Engineer: The target is a 2Fe-2S ferredoxin-type domain-containing protein from Chlorobiales.

Target sequence: MRIEITVRYGNGKEKCVTIETENVTQRSLQDLALDEGVQIGGACGGIGLCTTCRVQVTRGAEHLPPLTRAEKEFLAQKLLNSQERLACQIAPQSDLSVVLDK

Starting minibinder: SLSIREIARRVIKAAYDTADYFIKKGKDKKEIEEFKDKASSFEKDIDTNDFDDEDELDDKILKFARPFNIFIRKFEDN

Here is the predicted structure of the unmutated complex.
């Protein structure tokens, strides 16, 4: 399984991080990114009730778990868009590419 | 694993910490204090009520998460 994280900065610079793992994991994308030195939000400590950990999914969205109840609410209120997920609420099960803006 | 009450307390702490951060960044203090009042009201509701089931408490947490995230989105870019 290959996970790609693209971090976009306001100055036009990008940082790309690739994570390769052999196993299905219960670890969230937020936690996996942090192991690689990439902080994705964290205001609520990964409990899925804040949008600070939102990421845009560019590849692999079809293999992600269903939207959580909170994600459905945030989508309905336009606090997320249809291409975004909360990184703390997704444990990658297959190849995934995401973008976050810093 | 975290109980539903512990999740509520973490969201409350996150709300206060976020509000204090925005005050330190010089954001509109009146609007931040109005949000802190909402957080305080939610905290009192959690502290003073015994909920019949976890679904009722979970619904109240999500109901607070809405204004909290509107508040975050309003001030994170200002």
């Amino acid at each position: 399984m290959r996970i790609e994280i693209t971090v976009r900065y306001g100055n036009g610079k990008e940082k790309c991080v690739t994570i390769e793992t052999e196993n299905v994991t219960q670890r969230s994308l937020q936690d996996l990114a942090l192991d690689e030195g990439v902080q994705i939000g964290g205001a609520c400590g990964g409990i899925g009730l804040c949008t600070t950990c939102r990421v845009q999914v560019t590849r692999g969205a079809e293999h992600l778990p269903p939207l959580t109840r909170a994600e459905k609410e945030f989508l309905a209120q336009k606090l997320l868009n249809s291409q975004e997920r909360l990184a703390c609420q997704i444990a990658p099960q297959s190849d995934l590419s995401v973008v976050l803006d810093k | 694993s975290l109980s539903i009450r512990e999740i509520a307390r973490r969201v409350i702490k996150a709300a206060y910490d976020t509000a204090d951060y925005f005050i330190k960044k010089g954001k509109d203090k009146k609007e931040i204090e109005e949000f802190k009042d909402k957080a305080s009201s939610f905290e009192k509701d959690i502290d003073t009520n015994d909920f019949d089931d976890e679904d009722e408490l979970d619904d109240k947490i999500l109901k607070f998460a809405r204004p909290f995230n509107i508040f975050i989105r309003k001030f994170e870019d200002n």

Analyst: Every structure and change in binding here is a prediction, not a measurement.

Engineer: What do the binder mutations Asp59 to Ser and Ala65 to Leu do to binding?

Analyst: Decline, as predicted, so the starting design remains the current lead. Asp59 forms a salt bridge with target Arg69, and Ala65 rests against target Phe74. The variant has no reliable placement, so lost charge and added bulk are only possible causes.

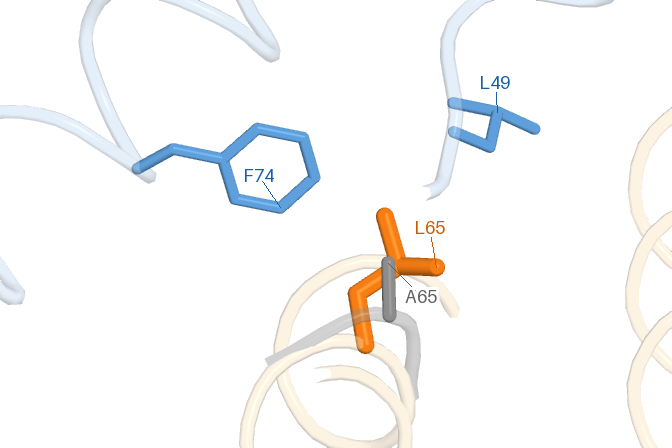
Binder Ala65 to Leu, with the old side chain gray, the new one orange, and target Leu49 and Phe74 blue. Dashes in these pictures mark polar contacts in a single prediction; the description keeps to bonds found in a majority of the models.

Engineer: Does Ile7 to Lys improve the binder's fit to the target?

Analyst: Yes, predicted binding improves greatly, making this the current lead. Ile7 only grazes target Ile47 and Leu49, whereas Lys7 lies against Leu49, presumably through its hydrocarbon stem. Binder Arg73 gains packing with target Leu79, but binder Leu62, Asn69 and Ile70 each lose some, so the contacts don't explain so large a gain.

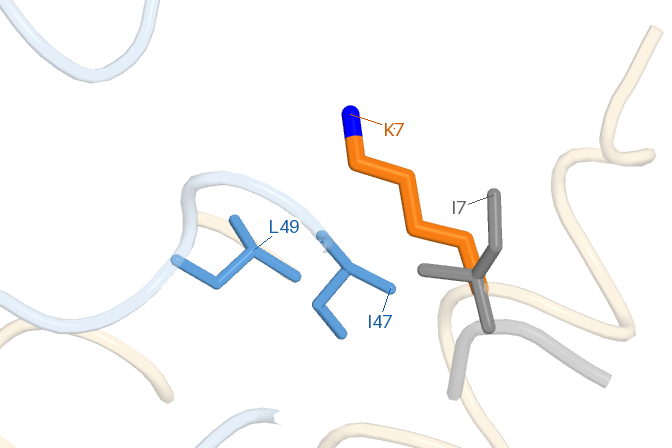
Binder Ile7 to Lys, beside target Ile47 and Leu49.

Engineer: Would Leu62 to Tyr hurt the binder's grip?

Analyst: Yes, it is expected to weaken binding sharply, so Leu62 stays. Leucine nestles against target Arg69, Ala70 and Glu73. The tyrosine variant cannot be placed with confidence; its larger ring may not fit there.

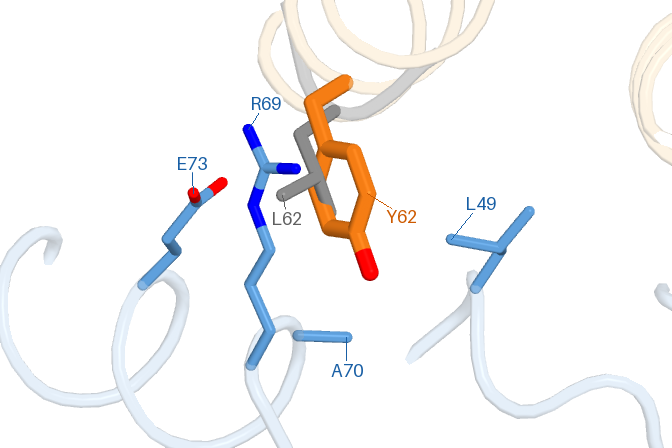
Binder Leu62 to Tyr, with target Leu49, Arg69, Ala70 and Glu73.

Engineer: Sum up the effect of binder Lys7 to Leu, Asn69 to Thr and Asp77 to Asn.

Analyst: A steep predicted decline, and none is kept. In the current lead, Lys7 touches target Leu49, Asn69 hydrogen-bonds to target Leu49 and Thr51, and Asp77 sits in a loop without lasting contact. With no trustworthy model of the variant complex, the cause is unresolved.

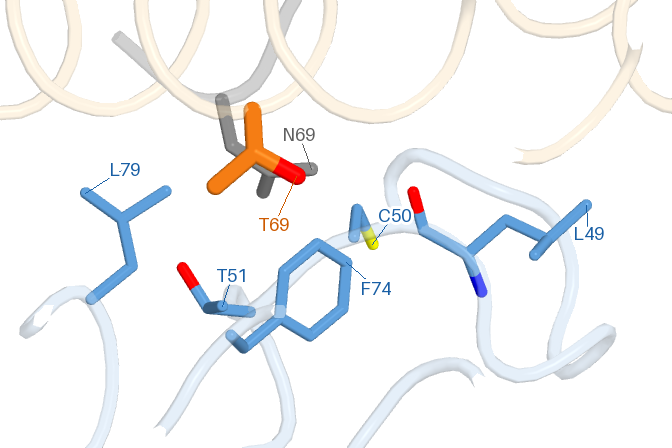
Binder Asn69 to Thr, among target Leu49, Cys50, Thr51, Phe74 and Leu79.

Engineer: Do Arg66 to Val and Ile70 to Arg, in the binder's third helix, improve complementarity?

Analyst: Yes, modelled binding improves greatly, and this becomes the current lead. Val66 keeps the packing Arg66 has with target Gln77. Ile70 just brushes target Leu79, while Arg70 hydrogen-bonds to Gln77. A compact nonpolar group beside a long donor may suit that glutamine, but neither mutation can take the credit alone.

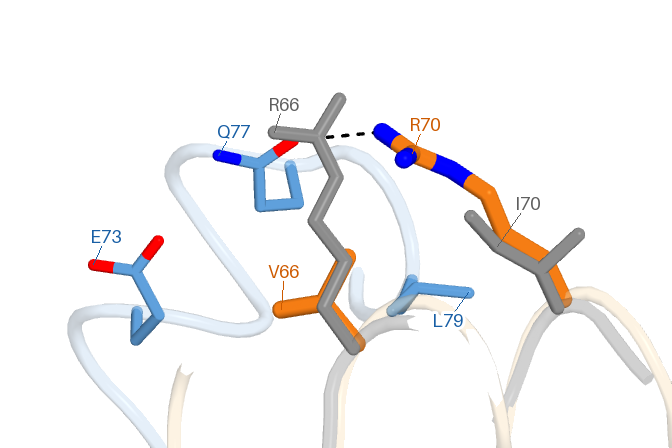
Binder Arg66 to Val and Ile70 to Arg, with target Glu73, Gln77 and Leu79.

Engineer: Would Asn69 to Met, Arg73 to Glu and Glu76 to Ala loosen the binder's hold?

Analyst: Yes, predicted binding is far weaker, and all are dropped. Met69 preserves the packing but loses the hydrogen bonds to target Leu49 and Thr51. Arg73 bonds to target Thr51 and the Leu79 backbone, whereas Glu73 scarcely reaches Leu79. Ala76 gives up a salt bridge to target Arg54. The combined polar losses probably matter.

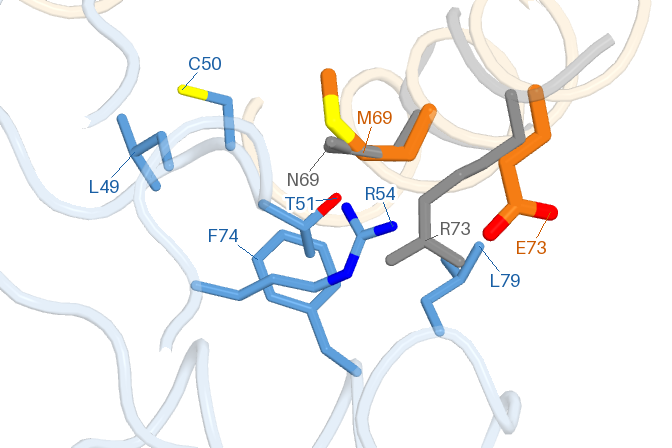
Binder Asn69 to Met and Arg73 to Glu, with target Leu49, Thr51, Arg54 and Leu79.

Engineer: What is the effect of binder Asp17 to Arg?

Analyst: None, to judge by the prediction, so the current lead stands. Asp17, in the first helix, makes no stable target contact. Arginine just reaches target Ala43, perhaps too lightly to matter.

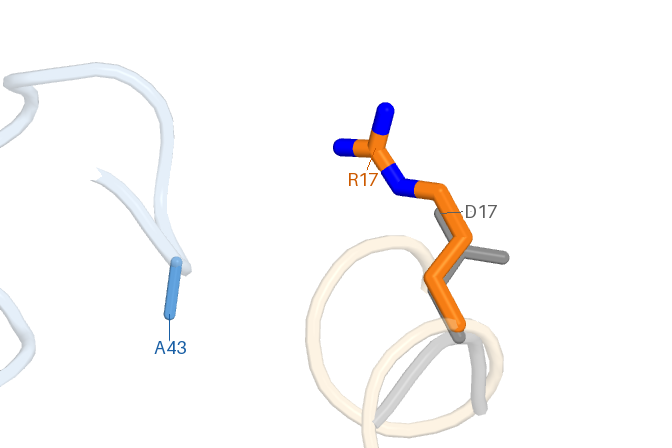
Binder Asp17 to Arg, near target Ala43.

Engineer: Do Leu62 to Gln, Ala65 to Gly and Glu76 to Tyr make the binder fit better?

Analyst: No, computed binding worsens greatly, and none carries forward. The original residues meet the target's helix, from Arg69 to Phe74, and its Arg54. The variant's placement is uncertain, but it plausibly suffers from less nonpolar surface, a lost salt bridge and glycine's tendency to destabilize helices.

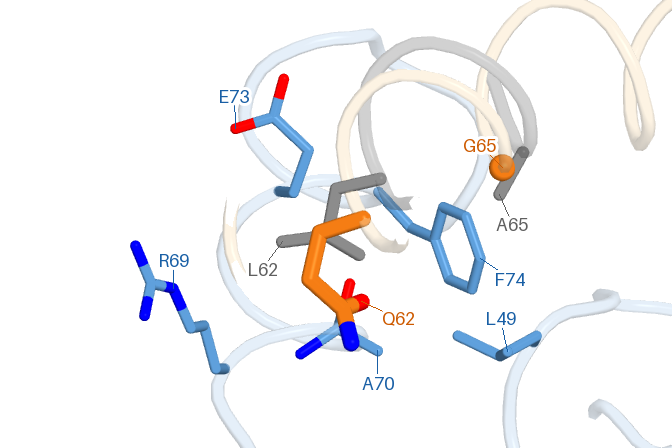
Binder Leu62 to Gln and Ala65 to Gly, with target Arg69, Ala70, Glu73 and Phe74.

Engineer: Would Asn69 to Ile and Arg73 to Gln hurt the binder's grip?

Analyst: Yes, severely in the prediction, so both are discarded. Ile69 retains asparagine's packing without its hydrogen bonds. Gln73 still bonds to target Thr51 and Leu79 but leaves target Arg54, losing packing along with a like-charge pairing. Either mutation could be responsible.

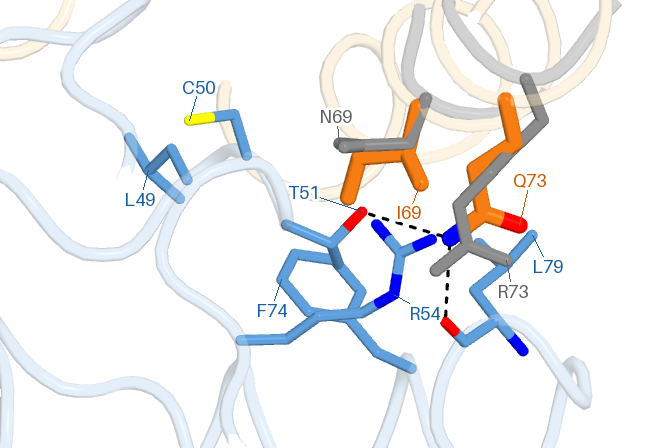
Binder Asn69 to Ile and Arg73 to Gln, with target Thr51, Arg54, Phe74 and Leu79.

Engineer: Briefly, what follows from binder Asp37 to Arg, Asn49 to Asp and Arg70 to Glu?

Analyst: No real predicted change, and the current lead stays. Binder positions 37 and 49 have no lasting target contact either way. Glu70 trades the hydrogen bond to target Gln77 for a faint touch on target Leu79, suggesting that bond is dispensable.

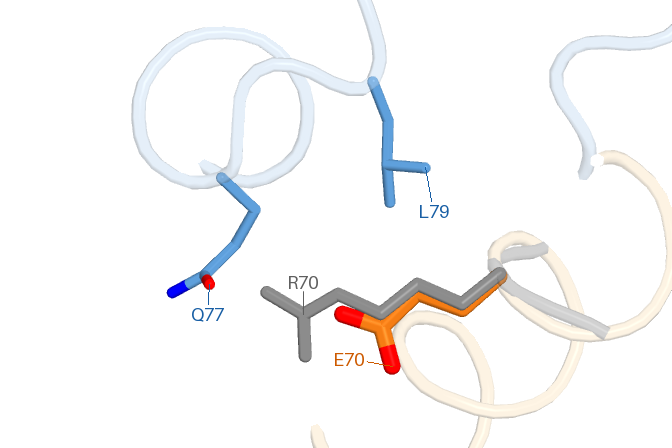
Binder Arg70 to Glu, beside target Gln77 and Leu79.

Engineer: Does binder Ala14 to Ser improve complementarity?

Analyst: No, predicted binding is about the same, so Ala14 remains. Serine keeps the contact with target Cys44 and adds a hydrogen bond to the target's Ala43 backbone. That bond may merely repay the cost of taking the hydroxyl out of water.

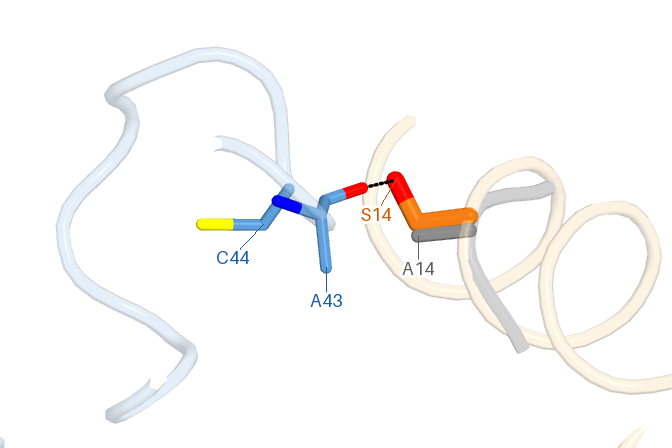
Binder Ala14 to Ser, beside target Ala43 and Cys44.

Engineer: Would Asp58 to Asn and Leu62 to Phe weaken the binder's hold?

Analyst: Yes, modelled binding weakens, and neither is kept. Neutral Asn58 loses the salt bridge to target Arg69. Phe62 still meets target Arg69 and Ala70 but exchanges target Glu73 for Leu49. The lost charge, the ring's shape or both may be at fault.

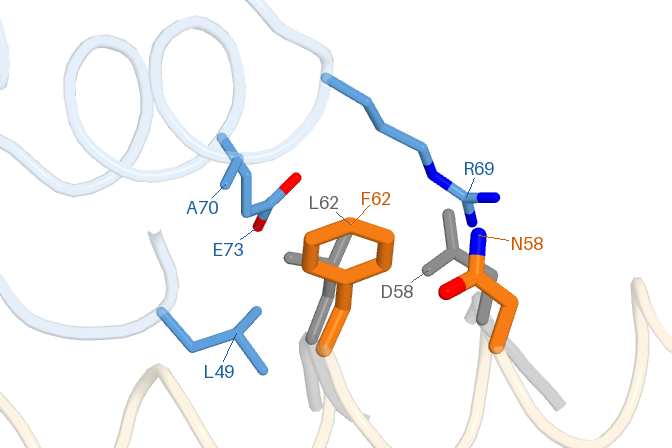
Binder Leu62 to Phe and Asp58 to Asn, with target Leu49, Arg69, Ala70 and Glu73.

Engineer: Give me a verdict on binder Val11 to Leu, Asp17 to Arg and Asp58 to Glu.

Analyst: Improvement, by prediction, and this is now the current lead. Leu11, like valine, lies against target Leu49. Arg17 gains a hydrogen bond to the target's Ala43 backbone. Glu58 keeps the salt bridge and adds packing with target Arg69, which also gains a hydrogen bond to the binder's Asp55 backbone. Longer side chains may close gaps, though Arg17 alone makes no difference in its earlier round.

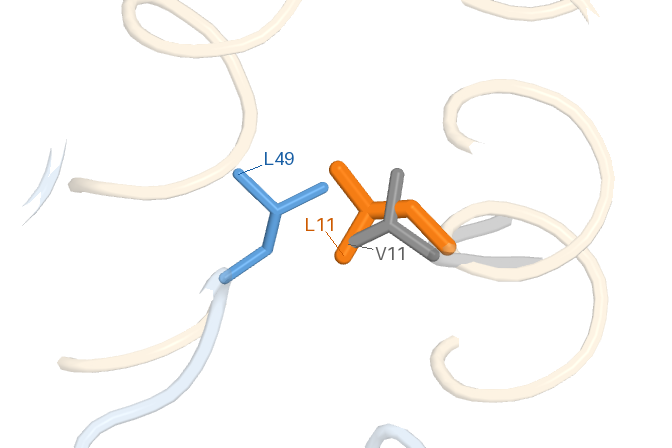
Binder Val11 to Leu, beside target Leu49.

Engineer: Do Ala39 to Leu and Phe75 to Met improve the binder's fit?

Analyst: No, computed binding is essentially unchanged, and both are left out. These positions, in the second and third helices, don't engage the target before or after. Binder Asn69 loses its contact with target Phe74 at no evident cost.

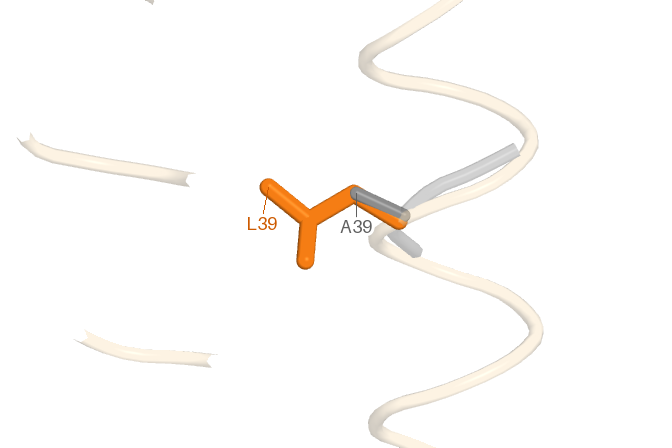
Binder Ala39 to Leu, with no target residue near enough to show.

Engineer: Would Asp55 to Glu, Ala65 to Leu and Arg73 to Lys hurt the binder's grip?

Analyst: Yes, predicted binding falls sharply, so the current lead holds. Glu55 keeps the salt bridge to target Arg69 but loses the backbone hydrogen bond. Leu65 reaches target Leu49 as well as Phe74, possibly crowding the site. Lys73 still bonds to target Leu79 but no longer to Thr51. Their separate costs are unknown.

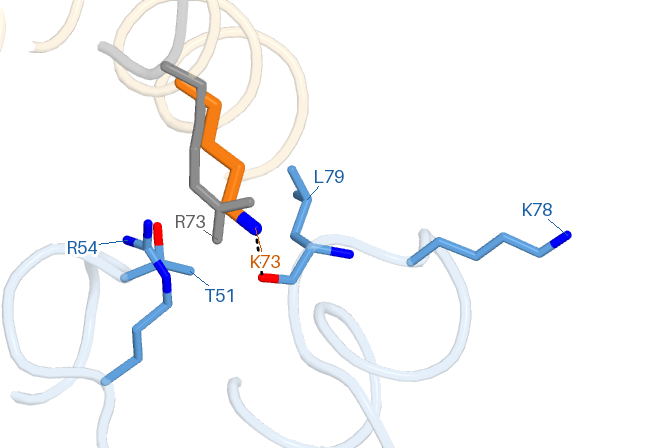
Binder Arg73 to Lys, with target Thr51, Arg54, Lys78 and Leu79.

Engineer: What is the consequence of binder Ala14 to Ser with Asn49 to Asp?

Analyst: None of note is predicted, so neither is adopted. Ala14 now only skims target Ala43 and Cys44, and serine again bonds to the Ala43 backbone without apparent benefit. Binder loop position 49 stays out of contact.

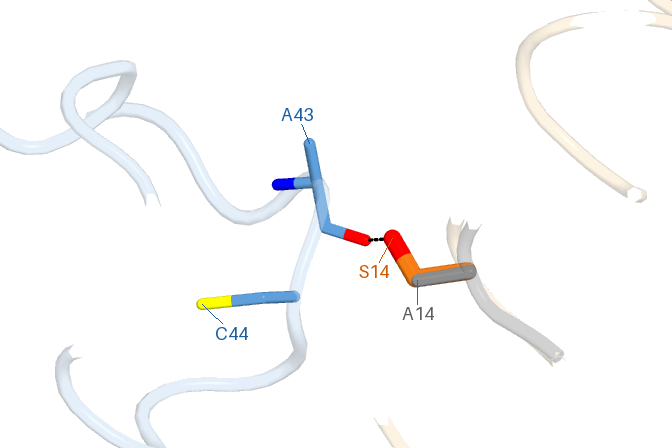
Binder Ala14 to Ser, near target Ala43 and Cys44.

Engineer: Do binder Arg9 to Phe, Lys24 to Arg and Asn69 to Thr improve complementarity?

Analyst: No, predicted binding holds about level, and the current lead stays. Positions 9 and 24 don't engage the target. Thr69 touches target Thr51 and Leu79 but loses asparagine's hydrogen bonds and its packing with target Cys50 and Phe74. Those bonds therefore seem not to be essential, and their loss alone may not explain the earlier declines.

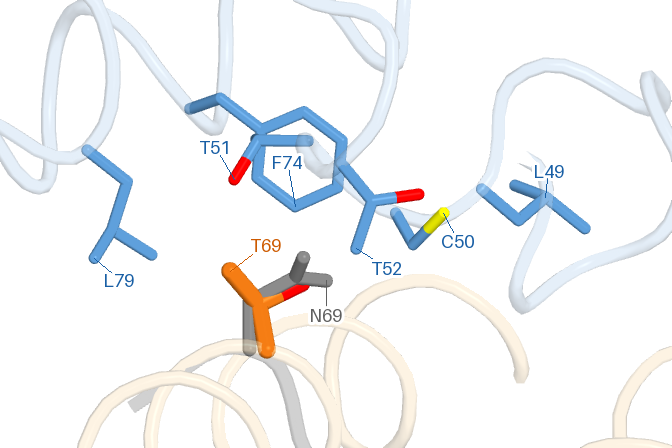
Binder Asn69 to Thr, among target Leu49, Cys50, Thr51, Thr52, Phe74 and Leu79.

Engineer: Which design comes out best?

Analyst: The one carrying Ile7 to Lys, Val11 to Leu, Asp17 to Arg, Asp58 to Glu, Arg66 to Val and Ile70 to Arg. It is predicted to bind far better than the start, with a confidently modelled interface.

Its sequence: SLSIREKARRLIKAAYRTADYFIKKGKDKKEIEEFKDKASSFEKDIDTNDFDDEDELEDKILKFAVPFNRFIRKFEDN

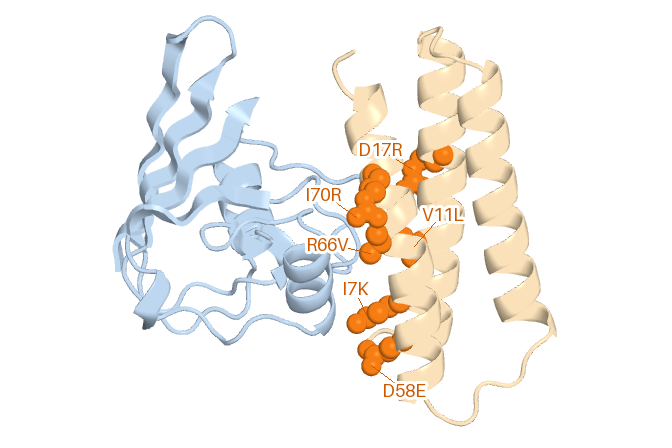
The final complex, with the target pale blue, the binder pale orange and the mutated side chains as orange spheres.

Engineer: What does this target want from a binder?

Analyst: The predictions favor a third helix that surrounds target Arg69 with acidic residues at binder positions 55, 58 and 59, then lays Leu62, a small Ala65 and Val66 along the target's helix. Binder Asn69 and Arg73 supply hydrogen bonds around target Thr51 and Leu79. In the first helix, the predictions favor Lys7, the only mutation to give a gain alone, and the combination that sets Leu11 on target Leu49 and Arg17 by target Ala43.

They disfavor tyrosine at binder position 62. Every variant that otherwise replaces Leu62, Ala65 or Arg73, neutralizes position 58, 59 or 76, or puts Met or Ile at 69 also fares worse, though always with other mutations present. Threonine at 69 and glutamate at 70 can be tolerated, and neither serine at 14 nor mutations away from the interface show a predicted benefit.